# Fitting a nanobody to the mixed surface of TsaE

A protein surface that mixes oily side chains, charges and exposed backbone poses a chemical puzzle. A binder has to cover the oily parts while finding partners for the polar groups it takes away from water. Our example is the tRNA threonylcarbamoyladenosine biosynthesis protein TsaE from Granulosicoccus sp., and the binder is a 119-residue nanobody. All structures and binding effects here are computed, and none is measured.

Target sequence: MHRLGILLADVLPRPSLVTLSGELGAGKSVLARSIIHALGYTGRVKSPTYTLLESYDTVDAKGNSWQIAHMDLFRLTDPEELDYLGFDDVIRDHDLVLVEWPDKGGDRIPAAHLHIEIRYAGEDSRRVVFTVP

Starting nanobody: QVQLQESGGGLVQSGGSLRLSCAASRNISNILLMGWYRQAPGNQRELVASILLGARIKYVDSVKGRFTISRDIAENTVYLQMNSLNPEDTAVYYCKGIRIEGEDGYEYWGKGTQVTVSS

Structure prediction before any mutation:
């Protein structure tokens, strides 16, 4: 997970929407935090499970500024809530948008630049599957 | 273990074209990214072009419209077509691959191929 986040930070398009799926506790938030840290954030990455959205302003190792949004839709009850939260503005205004539990957002979630599924693959192992929707 | 081998470098006059190839030693499953980087003397290695999952393509601004990256999945090969070359494109060009195994990523580099553009 940690090395993978560093590698992804180097290769993600700018701007991009990245969606993360997997069972509770599979590692979605761990990977999201790793990407945020790899893009230059040094503070504590808070879980957006209750707030729905956390934002970060970072500077990467090459000196590029990044506006990062990290969203967790686990507690979203209706996709229409994304309209009231200004999700379209979030997509427009950020260099990277990381969305956990994208299915909760229904049709409001546009096609991602990268979808990441994290599965359990045994007692202590994970398998990460990448697709471009 | 995967090994990457570049070919197609050489000396070319300004305005000319070259096509670089990068072949993998065997069929590679679970490839996240294939791409090209370059390093001129005295500089750090920089991204030139990459393909994420065979679909999302990225170029550094200085090569947009002149270079084209493509991938032949059946041959395990990635290409870089370089047109309208200028002396500032002179560098060693490296092929890079990222493979996913389990929950982690593994980075692979070729040995590099020299591209020299004369004025």
């Amino acid at each position: 997970m940690h090395r993978l986040g560093i590698l992804l930070a180097d290769v993600l398009p700018r701007p991009s929407l990245v969606t993360l799926s997997g069972e509770l506790g599979a590692g979605k938030s761990v990977l999201a935090r790793s990407i945020i840290h790899a893009l230059g954030y040094t503070g504590r990455v808070k879980s957006p499970t209750y707030t729905l959205l956390e934002s970060y302003d970072t500077v990467d190792a090459k000196g590029n500024s990044w506006q990062i949004a990290h969203m967790d839709l686990f507690r979203l009850t209706d996709p229409e809530e994304l309209d009231y939260l200004g999700f379209d503005d979030v997509i427009r205004d950020h260099d990277l948008v990381l969305v956990e539990w994208p299915d909760k957002g229904g049709d409001r979630i546009p096609a991602a630049h990268l979808h990441i599924e994290i599965r359990y693959a045994g007692e202590d192992s994970r398998r990460v599957v990448f697709t471009v929707p | 273990q995967v090994q990457l081998q570049e070919s197609g470098g050489g000396l070319v006059q300004s305005g000319g074209s070259l096509r670089l190839s990068c072949a993998a030693s065997r069929n590679i499953s679970n490839i996240l990214l294939m791409g090209w980087y370059r390093q001129a003397p005295g500089n750090q290695r920089e991204l030139v072009a990459s393909i994420l999952l065979g679909a999302r393509i990225k170029y550094v601004d200085s090569v947009k419209g002149r270079f084209t990256i493509s991938r032949d999945i059946a041959e395990n090969t990635v290409y870089l077509q370089m047109n309208s070359l200028n002396p500032e494109d002179t560098a060693v060009y490296y092929c890079k691959g990222i493979r996913i195994e389990g929950e982690d990523g593994y980075e692979y580099w070729g040995k590099g191929t020299q591209v020299t553009v004369s004025s």

Numbering runs sequentially along each chain, with no antibody scheme. The site joins a target helix (R3 to V11), a strand (S125 to T131) and nearby loops. Every mutation is in the nanobody, and each design builds on the running best, initially the starting sequence.

## L33I/K58L/G102H

For L33I/K58L/G102H, the model expects binding to fall sharply. In the starting design, CDR1's L33 rests against target V11, CDR2's K58 hydrogen-bonds to the backbone of target L12, and CDR3's G102 pairs backbone to backbone with target V128. The mutant has no reliable docking position. Leucine cannot make lysine's side-chain hydrogen bond, but any of the three mutations could be responsible.

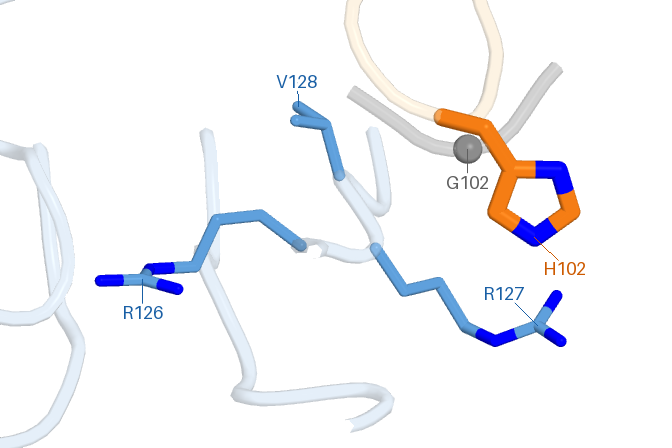
G102H beside target R126, R127 and V128, with the old side chain in gray, the new one in orange and target residues in blue. Each close-up shows one of several predicted models, with close polar atoms joined by dashes; the text goes by what most predictions agree on, which may be fewer bonds.

## G102L/G105A

With G102L/G105A, predicted binding goes down. G102 pairs with the target strand, while G105, also in CDR3, only grazes target R3, L4 and L7. Glycine allows backbone shapes that other residues resist, so losing two may strain the loop, though the mutant's placement is too uncertain to tell.

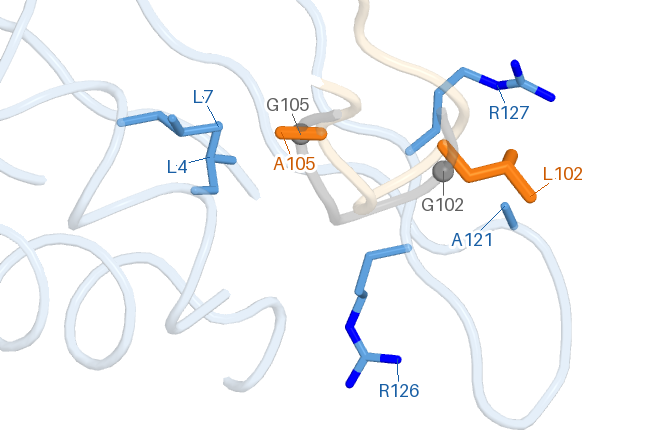
G102L and G105A with target L4, L7, R126 and R127.

## I100E/D104Q/G105E

The binder bearing I100E/D104Q/G105E is predicted to underperform the running best by a wide margin. I100 lies against target F130, and D104 forms a salt bridge with target R3. These CDR3 mutations put a charge where an aromatic ring had an oily partner, neutralize D104 and add another charge near the helix. No dependable complex emerges.

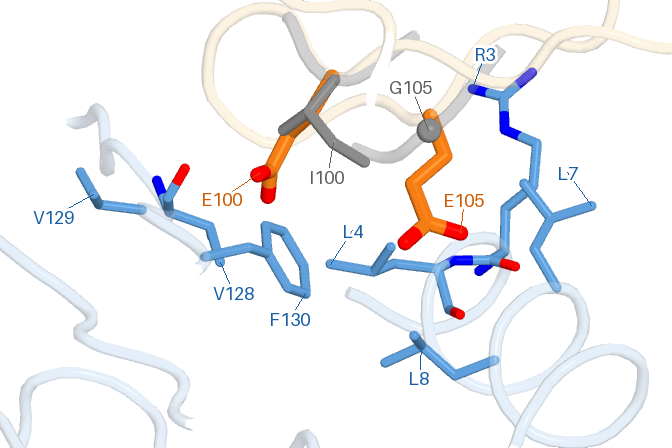
I100E and G105E overlaid on the running best's pose, near target R3, L4, L7 and F130.

## L52I/I98S/E103V

The computed effect of L52I/I98S/E103V on binding is a large reduction. CDR2's L52 lightly brushes target V11, P13, L114 and V132. In CDR3, I98 covers target L7 and E103 pairs its backbone with target R126. Small, polar serine is plausibly a poor cover for leucine, but the model cannot place this mutant firmly and the causes stay entangled.

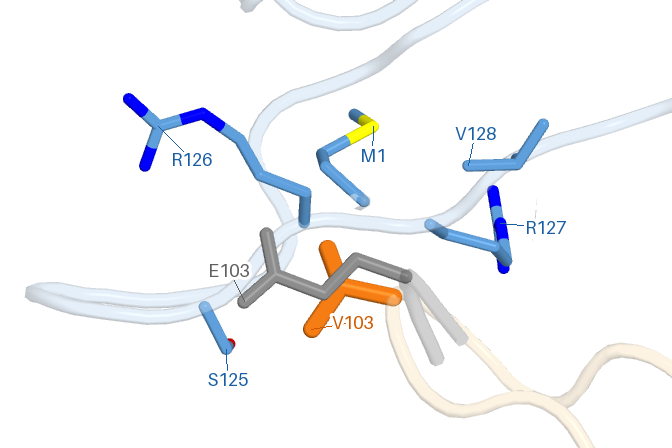
E103V overlaid on the running best's pose, beside target R126, R127 and V128.

## D104M

For D104M, the model expects binding to hold. Aspartate contributes the salt bridge to target R3 and a hydrogen bond to the backbone of target L4, whereas methionine makes no lasting contact. Those polar bonds may earn little more than they cost in lost contact with water. D104 stays.

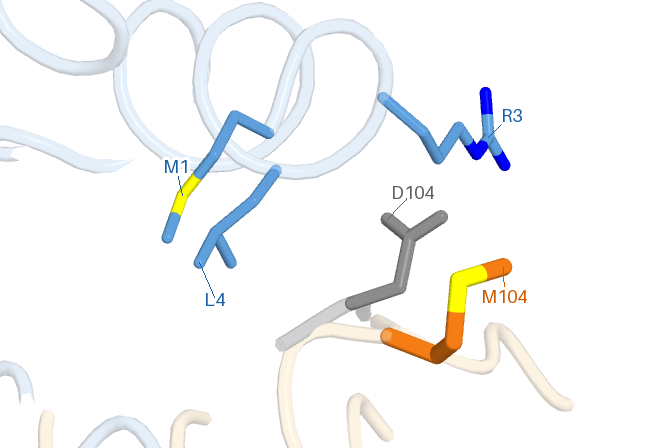
D104M near target M1, R3 and L4.

## A55P/K58Y/G105N

With A55P/K58Y/G105N, predicted binding drops steeply. CDR2's A55 touches target V132, and proline restricts the backbone there. Tyrosine replaces the lysine that bonds to target L12, and asparagine adds bulk near the helix. Without a trustworthy mutant structure, none can be singled out.

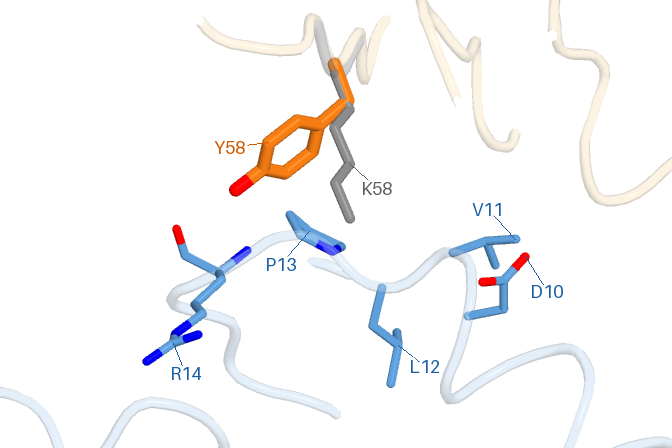
K58Y overlaid on the running best's pose, beside target D10, V11, L12 and P13.

## G105A

The binder bearing G105A alone is expected to underperform the running best. One added methyl group, at a position that only skims the target helix, leaves the docking uncertain. The contacts do not explain why. This mutation could account for the decline of G102L/G105A without any harm from leucine.

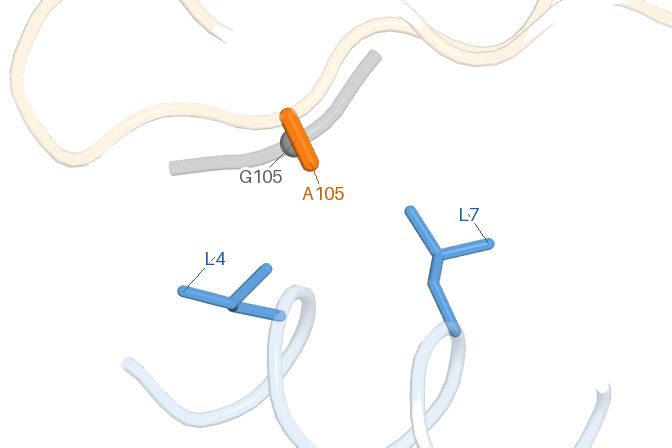
G105A next to target L4 and L7.

## L52I

The computed effect of L52I alone is a reduction in binding. Isoleucine is as oily as leucine but branches closer to the backbone, which may fit poorly among these particular neighbors. L52's contacts are faint and the mutant has no settled position, so that remains a guess.

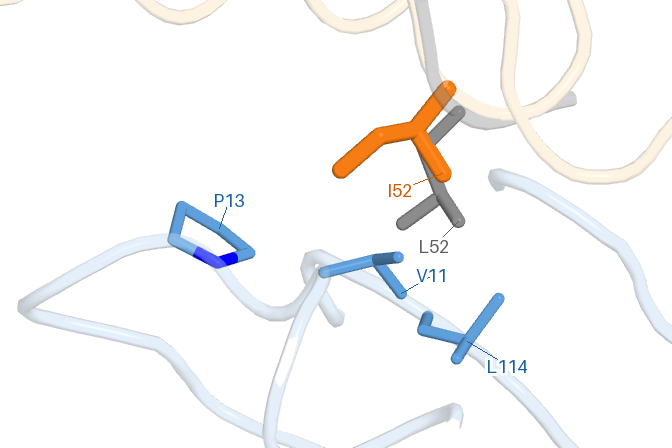
L52I among target V11, P13 and L114.

## R56L/I100V

For R56L/I100V, the model expects binding to rise substantially. CDR2's R56 hydrogen-bonds to the backbone of target A112 and H113 and leans on H113 and V132. Leucine gives up those bonds and nestles against P13 and H113, while V100 keeps the contact with target F130.

Nearby, binder S50 and K58 gain contact with target V11, and K58 adds a hydrogen bond to the backbone of target D10. A compact, oily residue at 56 may help CDR2 settle, though V100 could share the credit. This design becomes the running best.

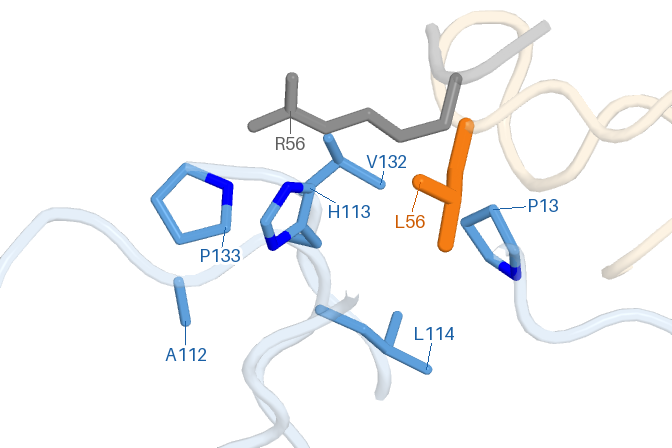
R56L among target P13, A112, H113 and V132.

## L33D/L52E/G102S

With L33D/L52E/G102S, predicted binding goes far down. L33 touches target V11, L52 now sits against target L114, and G102 still pairs with target V128. Burying carboxylates against oily residues is costly, a likely reason the model finds no convincing complex, although serine may contribute.

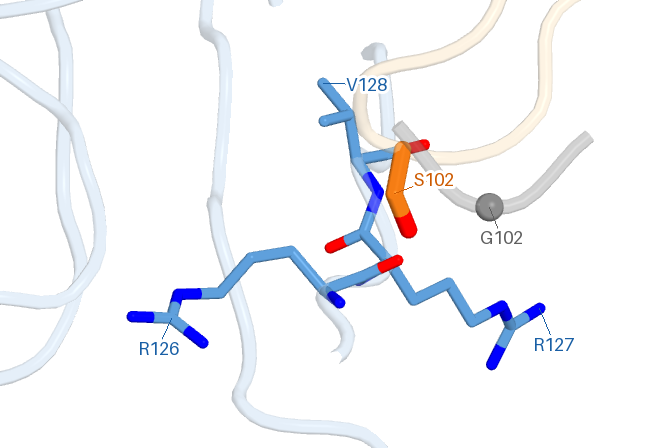
G102S overlaid on the running best's pose, beside target R126, R127 and V128.

## L56V

The binder bearing L56V is predicted to underperform the running best. Valine keeps target P13 but trades H113 for V132. Binder S50 also loses target V11, K58 loses P13, and E103 loses M1. Being oily is apparently not enough here, and leucine's extra reach may matter.

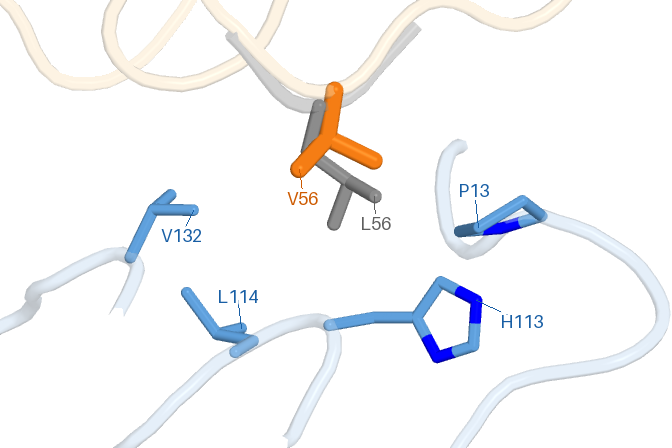
L56V with target P13, H113 and V132.

## K58H

The computed effect of K58H is weaker binding. Lysine lies along target V11, L12 and P13 and hydrogen-bonds to the backbone of D10 and L12. Histidine retains only the P13 contact. Its shorter, stiffer side chain probably cannot both cover that stretch and reach the carbonyls.

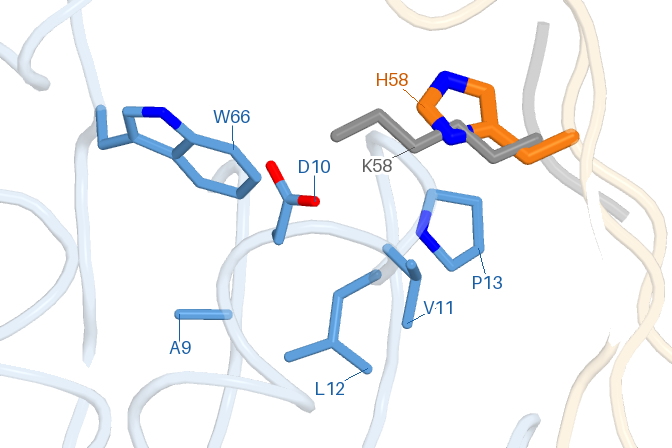
K58H beside target D10, V11, L12 and P13.

## I31F/L52I/G105A

For I31F/L52I/G105A, the model expects binding to rise. CDR1's position 31 makes no steady target contact before or after. Position 52 shifts from target L114 to V11, and A105 just brushes R3 and L7. Binder E103 and E107 lose contact with target M1 and L7, respectively.

These contacts offer no clear explanation. L52I and G105A each lowered predicted binding in the starting design, so their value may depend on each other, on F31 or on R56L/I100V. All three mutations carry forward into the new running best.

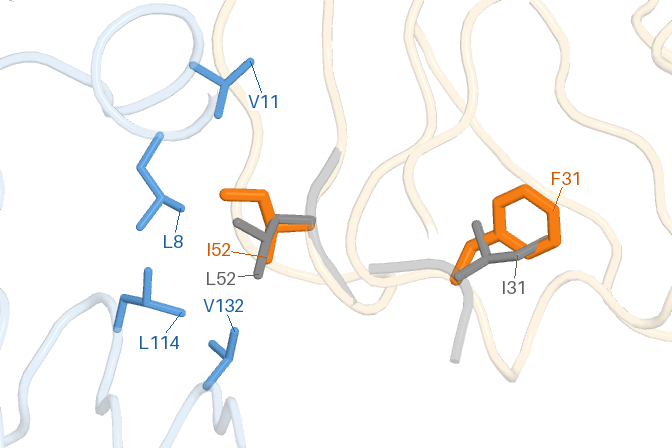
L52I and I31F with target L8, V11, L114 and V132.

## L33A

With L33A, predicted binding goes up. Leucine presses against target V11, while alanine hardly reaches it. However, binder L32 gains contact with target L8, Y37 closes onto D10, and S50 forms a hydrogen bond to V11's backbone. Trimming the side chain seems to let its neighbors approach the helix. A33 joins the running best.

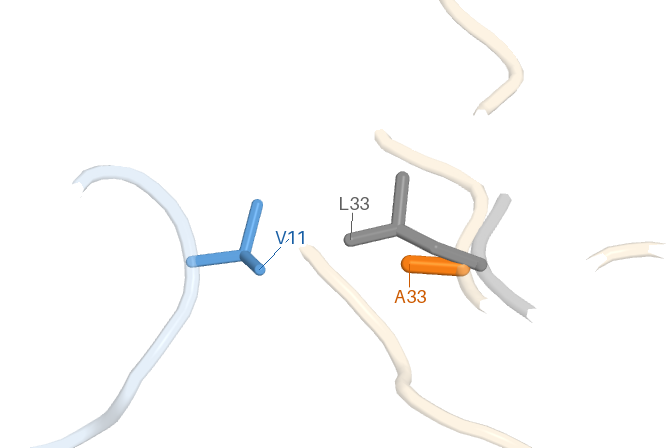
L33A facing target V11.

## I52L/L56F/A105G

The binder bearing I52L/L56F/A105G is expected to underperform the running best. L52 still touches target V11, and F56 adds V132 to its contacts with P13 and H113. G105 only skims the helix, where A105 has come to rest against R3 and L4.

Other contacts appear, including binder V100 with target V128, but Y37 loosens against D10 and S50 loses V11 altogether. A poorer fit at the helix may outweigh the gains, though no mutation is isolated.

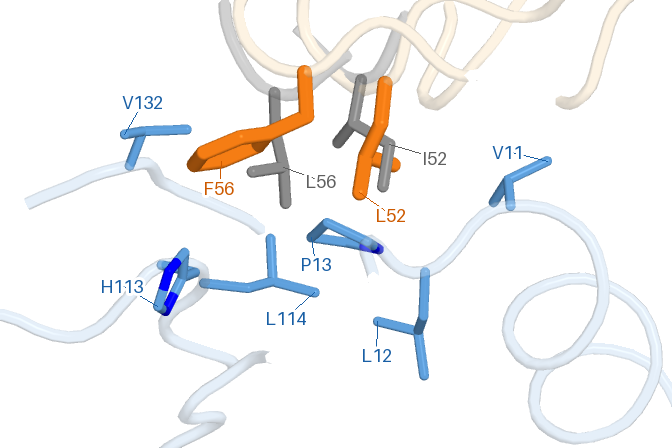
L56F and I52L near target V11, P13, H113 and V132.

## The resulting nanobody

The best design overall carries I31F/L33A/L52I/R56L/I100V/G105A. It has a confidently modelled interface and far better predicted binding than the start.

Final sequence: QVQLQESGGGLVQSGGSLRLSCAASRNISNFLAMGWYRQAPGNQRELVASIILGALIKYVDSVKGRFTISRDIAENTVYLQMNSLNPEDTAVYYCKGIRVEGEDAYEYWGKGTQVTVSS

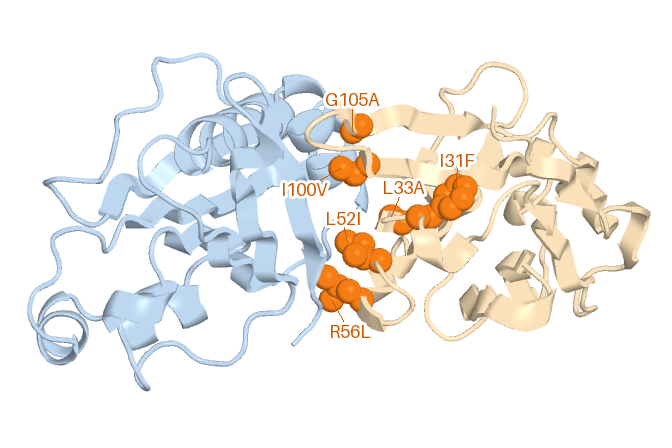
The final complex, with the target in pale blue, the binder in pale orange and the mutated side chains as orange spheres.

## What TsaE wants from a binder

The predictions favor oily side chains over the target's oily patches: binder I98 on L7, I52 on V11, L32 and V100 on F130, and L53 and A55 on V132. Size matters too. Leucine is preferred to valine at binder position 56, against target P13 and H113, and alanine to leucine at 33.

Polar groups anchor this cover. Binder K58 reaches the backbone of target D10 and L12, a job histidine does not reproduce, and S50 bonds to V11's backbone. Y37 and K96 engage D10, while G102 and E103 pair with the target strand at V128 and R126. Binder E107 forms a salt bridge with target R3, whereas D104's bridge appears dispensable in the starting design.

The predictions argue against shortening the side chains at 56 and 58. More tentatively, since these mutations only come in combinations, they discourage acidic residues at 33, 52 and 100 and replacing G102. The preference for I52 and A105 appears to depend on the surrounding sequence, so both are worth retesting whenever it changes.